# Side-chain variants of a nanobody against ribosomal protein eL14

The target is large ribosomal subunit protein eL14 from Methanococcus maripaludis.

Target sequence: MAAIEVGRVCIKTLGREAGNTCVIVEVLDKNFVVIDGSVKRRRCNLKHVEPTDKKVDLEKAASTEEVKLALDAAGLL

Starting nanobody, numbered sequentially along the chain: EVQLVESGGGLVQAGGSLRLFCAASGFTLERASTAWLRQAPGKRREWVAMIGHRGEIDYADSVKDRFTISRDNAKNTVSLQMNSLKPEDTAIYFCAAISESSGEGAIIKIHWGQGTQVTVSS

The predicted pose of the binder on its target:
Amino acid sequence: MAAIEVGRVCIKTLGREAGNTCVIVEVLDKNFVVIDGSVKRRRCNLKHVEPTDKKVDLEKAASTEEVKLALDAAGLL
Amino acid sequence: EVQLVESGGGLVQAGGSLRLFCAASGFTLERASTAWLRQAPGKRREWVAMIGHRGEIDYADSVKDRFTISRDNAKNTVSLQMNSLKPEDTAIYFCAAISESSGEGAIIKIHWGQGTQVTVSS
Repeated sequence: MAAIEVGRVCIKTLGREAGNTCVIVEVLDKNFVVIDGSVKRRRCNLKHVEPTDKKVDLEKAASTEEVKLALDAAGLL
Repeated sequence: EVQLVESGGGLVQAGGSLRLFCAASGFTLERASTAWLRQAPGKRREWVAMIGHRGEIDYADSVKDRFTISRDNAKNTVSLQMNSLKPEDTAIYFCAAISESSGEGAIIKIHWGQGTQVTVSS
């Protein structure tokens, strides 16, 4: 239901940042995206995030500050 | 259709005060979170202050106790009172309003103003 796309709010499911809210800021290929938010901006395997039904309407080259602002305002940080 | 317009910027000497205003049209600030951010030359935009739709207020540590954010719902404006200004407060100040559509599949949108220049001379 929830599409994998720029702006998709996700929960990190693996590693030391598991449970943290993040947003997809770039789709690299069928297996990898770039995430940011309550996680350090980095390349991430899609198997390690759980997409939610929420989306941030992000423009290209969204900064870490913009991502965190959107999540904080929505009560997700 | 949605517009945010900042005003109140200008040149002021260190120790002085300014009051910035963010006026919204096509959008109701009472039901949205509003933030002030600023961008100094050569730097990334940084968060300054936020007022939530329920009135929750937070500030960046660097401006705490010097800046005050407030919302006037009747005028559909948010203001930033800036006291004890320092040269490092020099920046373009942007208003941002953040809305979330209701229900499942909600979309979080950030609406930006054009910015207003604040210059603090030493």

All structures and rankings here come from computation, and none has been measured.

## Glutamate 104 to arginine and alanine 106 to methionine

The first design changes glutamate 104 to arginine and alanine 106 to methionine, both in the binder's CDR3, and ranks about level with the start. Glu104 lies close to the like charge of target Asp53, whereas Arg104 forms a salt bridge with it and a backbone hydrogen bond to target Lys54. Met106 keeps the main-chain bond to target Lys55 and also rests against Asp53.

Losses elsewhere, including the salt bridge from binder Glu100 to target Lys54, may offset these gains. The starting sequence remains the working design.

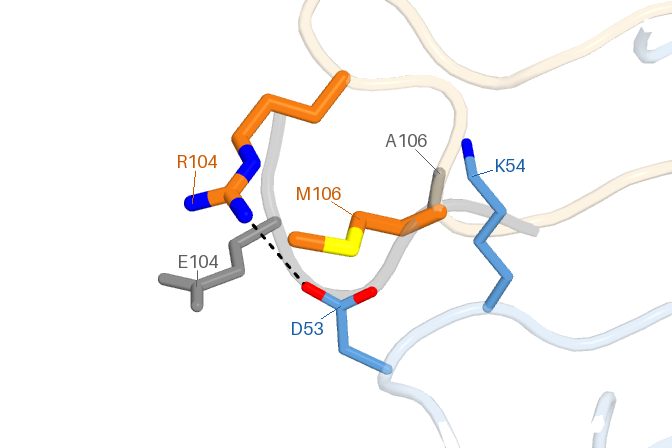
Glutamate 104 to arginine and alanine 106 to methionine beside target Asp53 and Lys54, with old side chains in gray, new ones in orange and target residues in blue. In every panel, a dashed line is a polar contact in that particular model; the text counts only contacts that most of the models share.

## Glycine 105 to lysine and isoleucine 110 to tyrosine

Mutating glycine 105 to lysine and isoleucine 110 to tyrosine in CDR3 is expected to reduce affinity sharply. In the working design, Gly105 only grazes target Asp53, while Ile110 lies against Glu66 and Ala70 on the target's helix.

The variant cannot be placed reliably on the target, so its contacts are unknown. The ring may be too bulky or the positive charge unwelcome, but the effects cannot be separated. Neither mutation is kept.

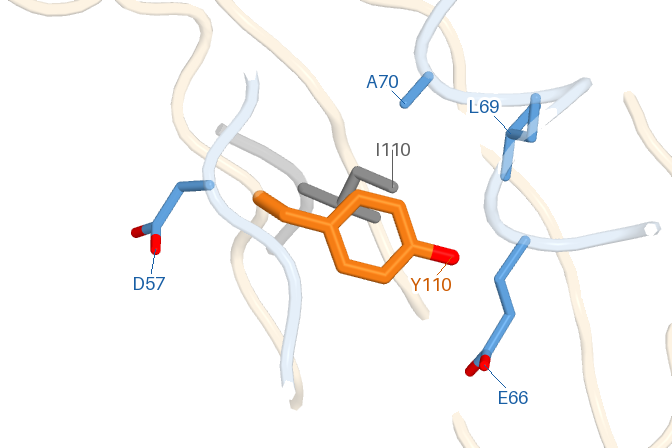
Isoleucine 110 to tyrosine, with target Asp57, Glu66, Leu69 and Ala70.

## Serine 33 to tyrosine

With the CDR1 mutation of serine 33 to tyrosine, the design ranks far higher. The small serine reaches only Ala73 of the target helix. Tyrosine spreads across Leu69, Asp72 and Ala73 and forms a hydrogen bond with Asp72.

This patch sets nonpolar side chains beside a carboxylate, which probably suits a flat ring tipped with a hydroxyl. Tyr33 enters the working design.

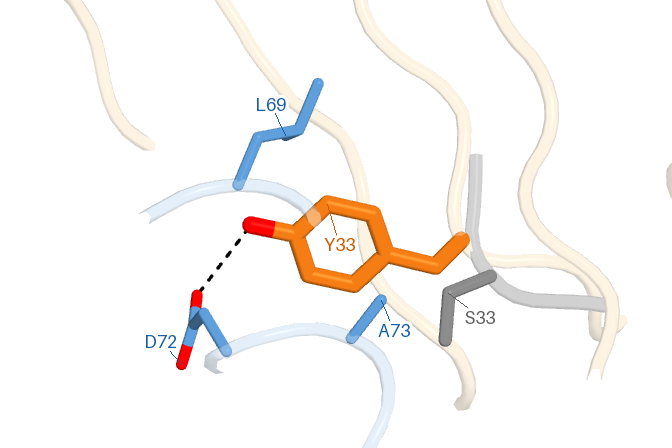
Serine 33 to tyrosine, with target Leu69, Asp72 and Ala73.

## Alanine 106 to methionine

On its own, alanine 106 to methionine leaves predicted affinity essentially unchanged. Alanine pairs its backbone with that of Lys55, in a target strand. Methionine retains this bond, adds another to the backbone of target Asp53 and leans on target Lys54.

Binder Glu100, however, again loses its salt bridge to Lys54, so the mutation may simply trade one interaction for another. The working design keeps alanine.

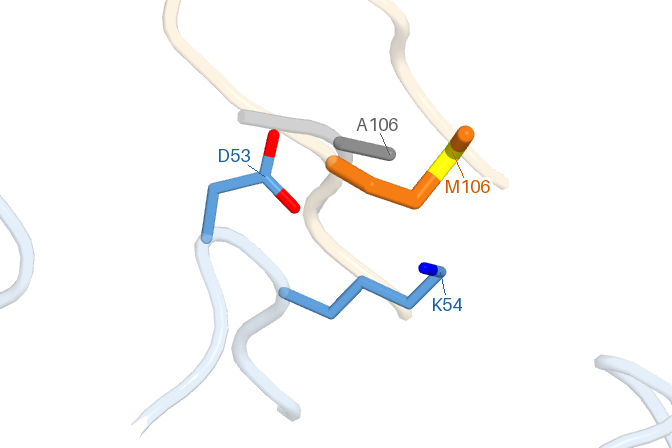
Alanine 106 to methionine, with target Asp53 and Lys54.

## Tyrosine 33 to glutamine

Changing tyrosine 33 to glutamine is predicted to be very harmful. No dependable model of the complex emerges to compare with tyrosine's contacts at target Leu69, Asp72 and Ala73. Glutamine can form hydrogen bonds but lacks a broad, rigid face, which suggests that a polar tip alone is insufficient here. Tyr33 stays.

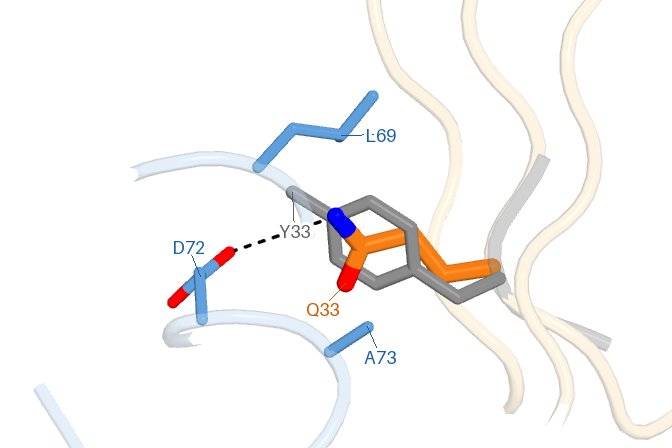
Tyrosine 33 to glutamine, with target Leu69, Asp72 and Ala73.

## Alanine 35 to threonine and glycine 105 to arginine

A design combining alanine 35 to threonine in CDR1 with glycine 105 to arginine in CDR3 ranks far worse. Beforehand, Ala35 touches target Leu69 and Gly105 sits at the fringe of target Asp53. Afterwards, the binder's position is too uncertain to assign contacts.

Branched threonine could crowd Leu69. A positive residue at 105 has also now accompanied a steep fall twice, though each time with another mutation that might be responsible. Both changes are dropped.

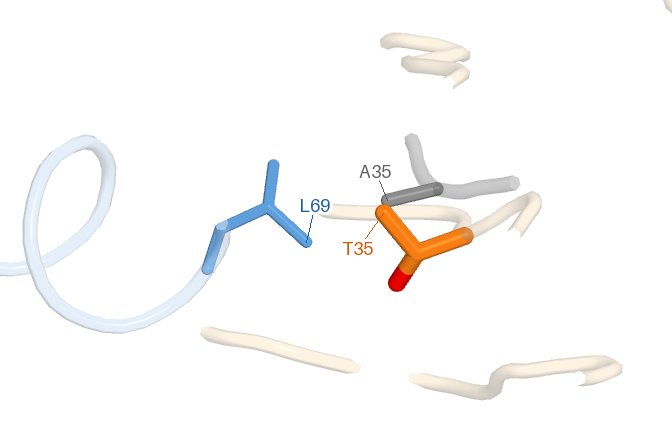
Alanine 35 to threonine, with target Leu69.

## Isoleucine 108 to tyrosine

Predicted affinity is lower after the CDR3 mutation of isoleucine 108 to tyrosine. Ile108 makes main-chain hydrogen bonds to target Lys55 and Asp57, while its side chain meets Val56 of the strand and Ala70 and Ala74 of the helix.

Tyrosine preserves the backbone bonds but loses Ala70, and the salt bridge between binder Glu100 and target Lys54 disappears. A branched aliphatic group seems to fit this nonpolar junction better than a long ring, and Ile108 is retained.

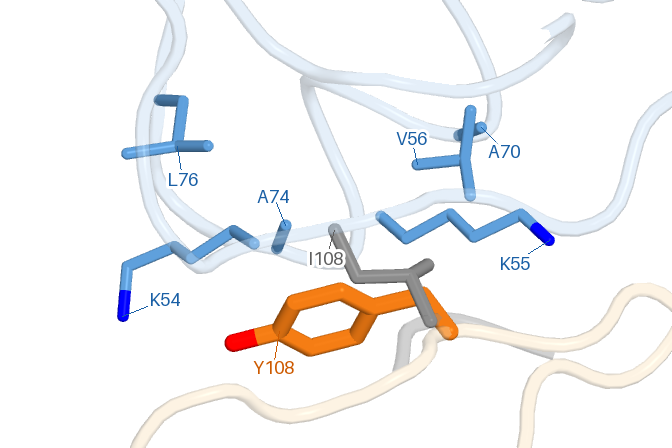
Isoleucine 108 to tyrosine, with target Lys54, Lys55, Val56, Ala70, Ala74 and Leu76.

## Alanine 106 to glutamate

The mutation of alanine 106 to glutamate is predicted to be harmless, with no clear benefit. Both residues make the same backbone hydrogen bond to target Lys55, an interaction that needs no particular side chain.

Small shifts elsewhere may balance out: binder Glu104 gains contacts with target Asp53, for example, while binder Glu100 loses its bridge to target Lys54. The working design is unchanged.

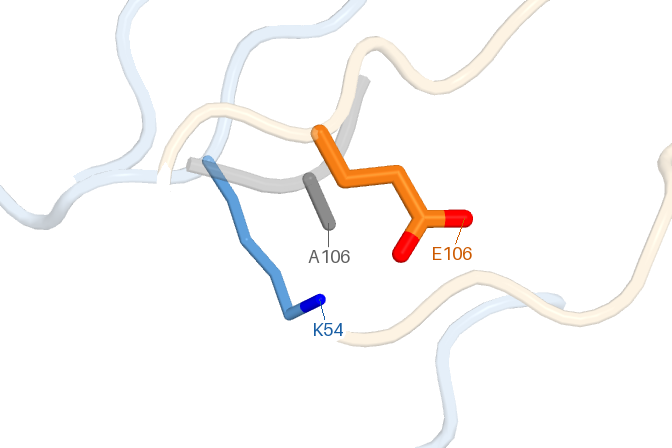
Alanine 106 to glutamate, with target Lys54.

## Isoleucine 98 to valine

Shortening isoleucine 98 to valine in CDR3 gives a design that ranks better. Isoleucine contacts Leu69 and Ala73 on the target helix. Valine touches only Ala73, and the binder's framework residue Trp112 picks up contact with Leu69.

Removing one carbon may let neighbouring side chains settle more comfortably on the helix, although the contacts alone do not establish this. Val98 is carried forward.

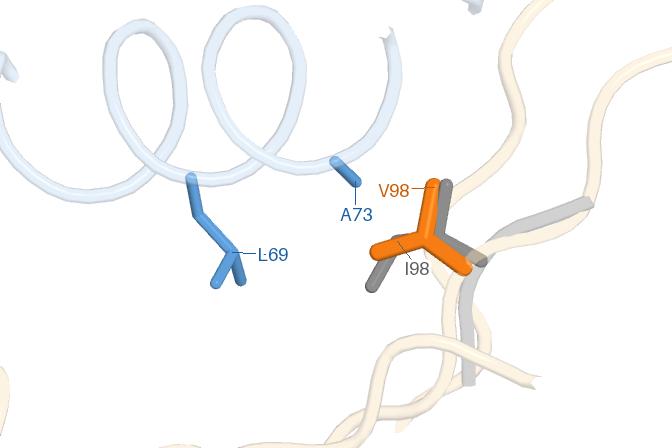
Isoleucine 98 to valine, with target Leu69 and Ala73.

## Lysine 109 to arginine

The ranking hardly moves with lysine 109 to arginine in CDR3. Either residue lies against Asp57, in a target loop, and forms a salt bridge with it. The shared positive charge appears to matter more than the shape of the group bearing it. Lys109 remains in place.

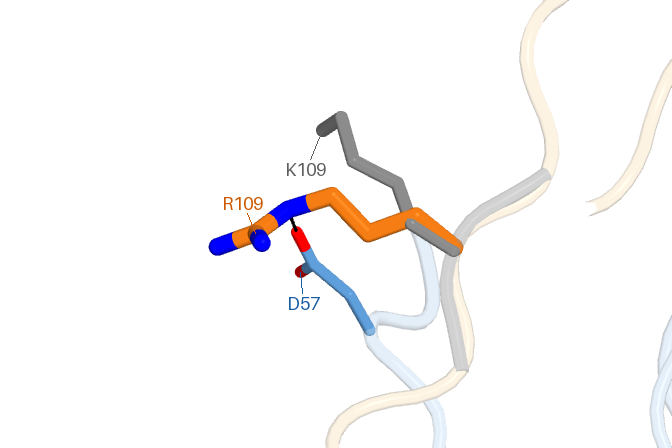
Lysine 109 to arginine, with target Asp57.

## Glycine 105 to glutamate and alanine 106 to methionine

Together, glycine 105 to glutamate and alanine 106 to methionine are expected to enhance affinity. Where glycine scarcely reaches target Asp53, Glu105 packs against it and forms a salt bridge with Arg8, on a target strand. Met106 again contacts target Lys54 and extends the backbone pairing from Lys55 to Asp53, while binder Glu100 gives up its salt bridge.

Methionine alone made little difference in an earlier background, so the new charge pair is a plausible source of the gain. Glu105 is not tested alone, however, and the two may cooperate. Both join the working design.

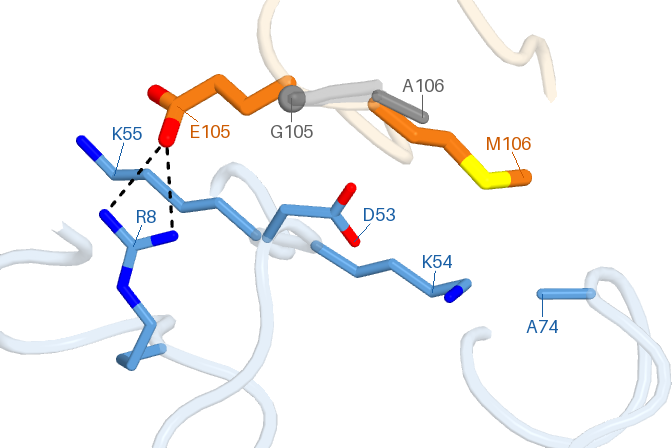
Glycine 105 to glutamate and alanine 106 to methionine, with target Arg8, Asp53, Lys54, Lys55 and Ala74.

## Methionine 106 to aspartate

Mutating methionine 106 to aspartate makes the design rank far lower. Aspartate holds the backbone bond to target Lys55 but loses the one to Asp53, along with the packing against Lys54. Next door, binder Glu105 parts from target Arg8 and Asp53.

Glutamate was tolerated at 106 when it replaced alanine beside Gly105, so charge alone is an unlikely explanation. Here a short acid displaces methionine near both binder Glu105 and target Asp53, and the clustered charges may unsettle the loop. Met106 is kept.

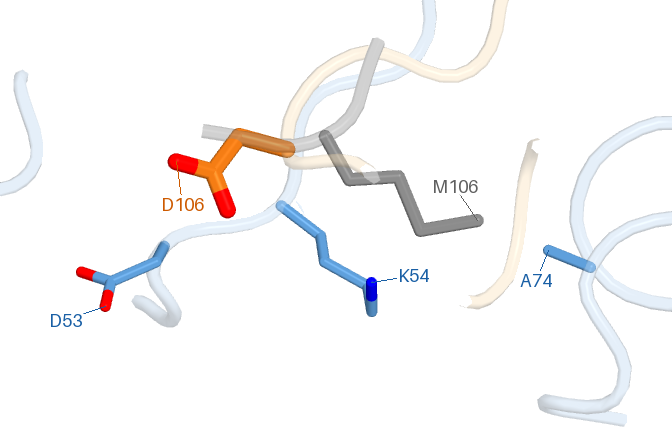
Methionine 106 to aspartate, with target Asp53, Lys54 and Ala74.

## Valine 98 to methionine and methionine 106 to tryptophan

Predicted affinity is much lower when valine 98 to methionine is paired with methionine 106 to tryptophan. Met98 reaches target Leu69 as well as Ala73, as isoleucine did, while binder Ile110 loses touch with Leu69. Trp106 still meets target Lys54 and Lys55 but lacks the backbone bond to Asp53, and binder Glu105 no longer rests on that aspartate.

Extra bulk at either site could displace its neighbours, and neither mutation can be singled out. Neither is adopted.

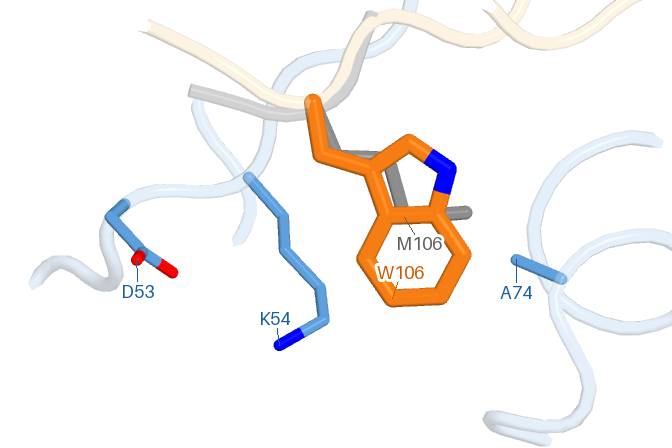
Methionine 106 to tryptophan, with target Asp53, Lys54 and Ala74.

## Tyrosine 33 to serine

Returning tyrosine 33 to serine is predicted to be strongly harmful. Position 33 loses target Leu69 and Asp72, keeping only Ala73, and binder His53 loses its hydrogen bond to the Ala73 backbone.

Binder Ala35 and Met50 gain contact with Leu69 but evidently do not compensate. The ring appears to matter even with the altered CDR3, and the working design retains it.

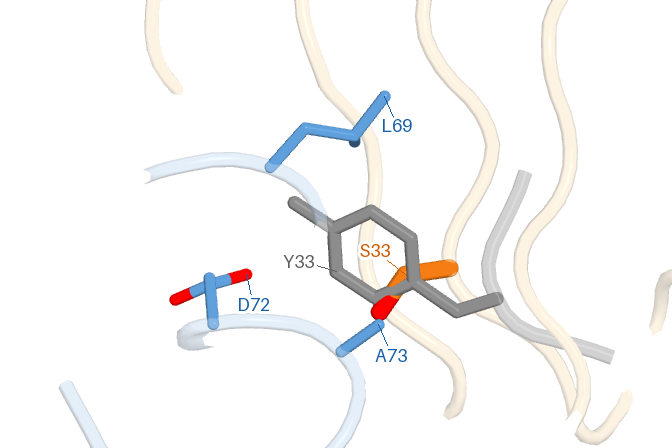
Tyrosine 33 to serine, with target Leu69, Asp72 and Ala73.

## The final design and what the predictions favor

The best design carries serine 33 to tyrosine, isoleucine 98 to valine, glycine 105 to glutamate and alanine 106 to methionine. It ranks far better than the start, and its interface is modelled with confidence.

Final sequence: EVQLVESGGGLVQAGGSLRLFCAASGFTLERAYTAWLRQAPGKRREWVAMIGHRGEIDYADSVKDRFTISRDNAKNTVSLQMNSLKPEDTAIYFCAAVSESSGEEMIIKIHWGQGTQVTVSS

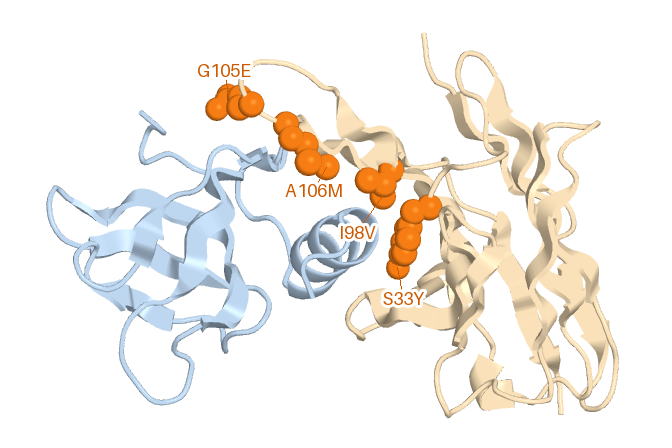
The whole final complex, with the target in pale blue, the binder in pale orange and side chains that differ from the start as orange spheres.

On the target helix, the predictions most clearly favor tyrosine at binder position 33, covering Leu69 and Ala73 while bonding to Asp72. They prefer compact valine at 98 and isoleucine at 108, where helix meets strand. Binder Ile110 and Trp112 complete the packing around target Glu66 and Leu69.

Along target residues 53 to 57, the favored binder pairs its backbone through positions 106 and 108. It offers lysine or arginine at 109 to target Asp57, and combines flexible methionine at 106 with glutamate at 105, facing target Arg8.

The predictions argue against serine or glutamine at binder position 33, tyrosine at 108, and aspartate at 106 beside Glu105. Positive residues at 105, threonine at 35, tyrosine at 110, methionine at 98 and tryptophan at 106 also warrant caution, although each ranks poorly only as part of a pair and is untested alone.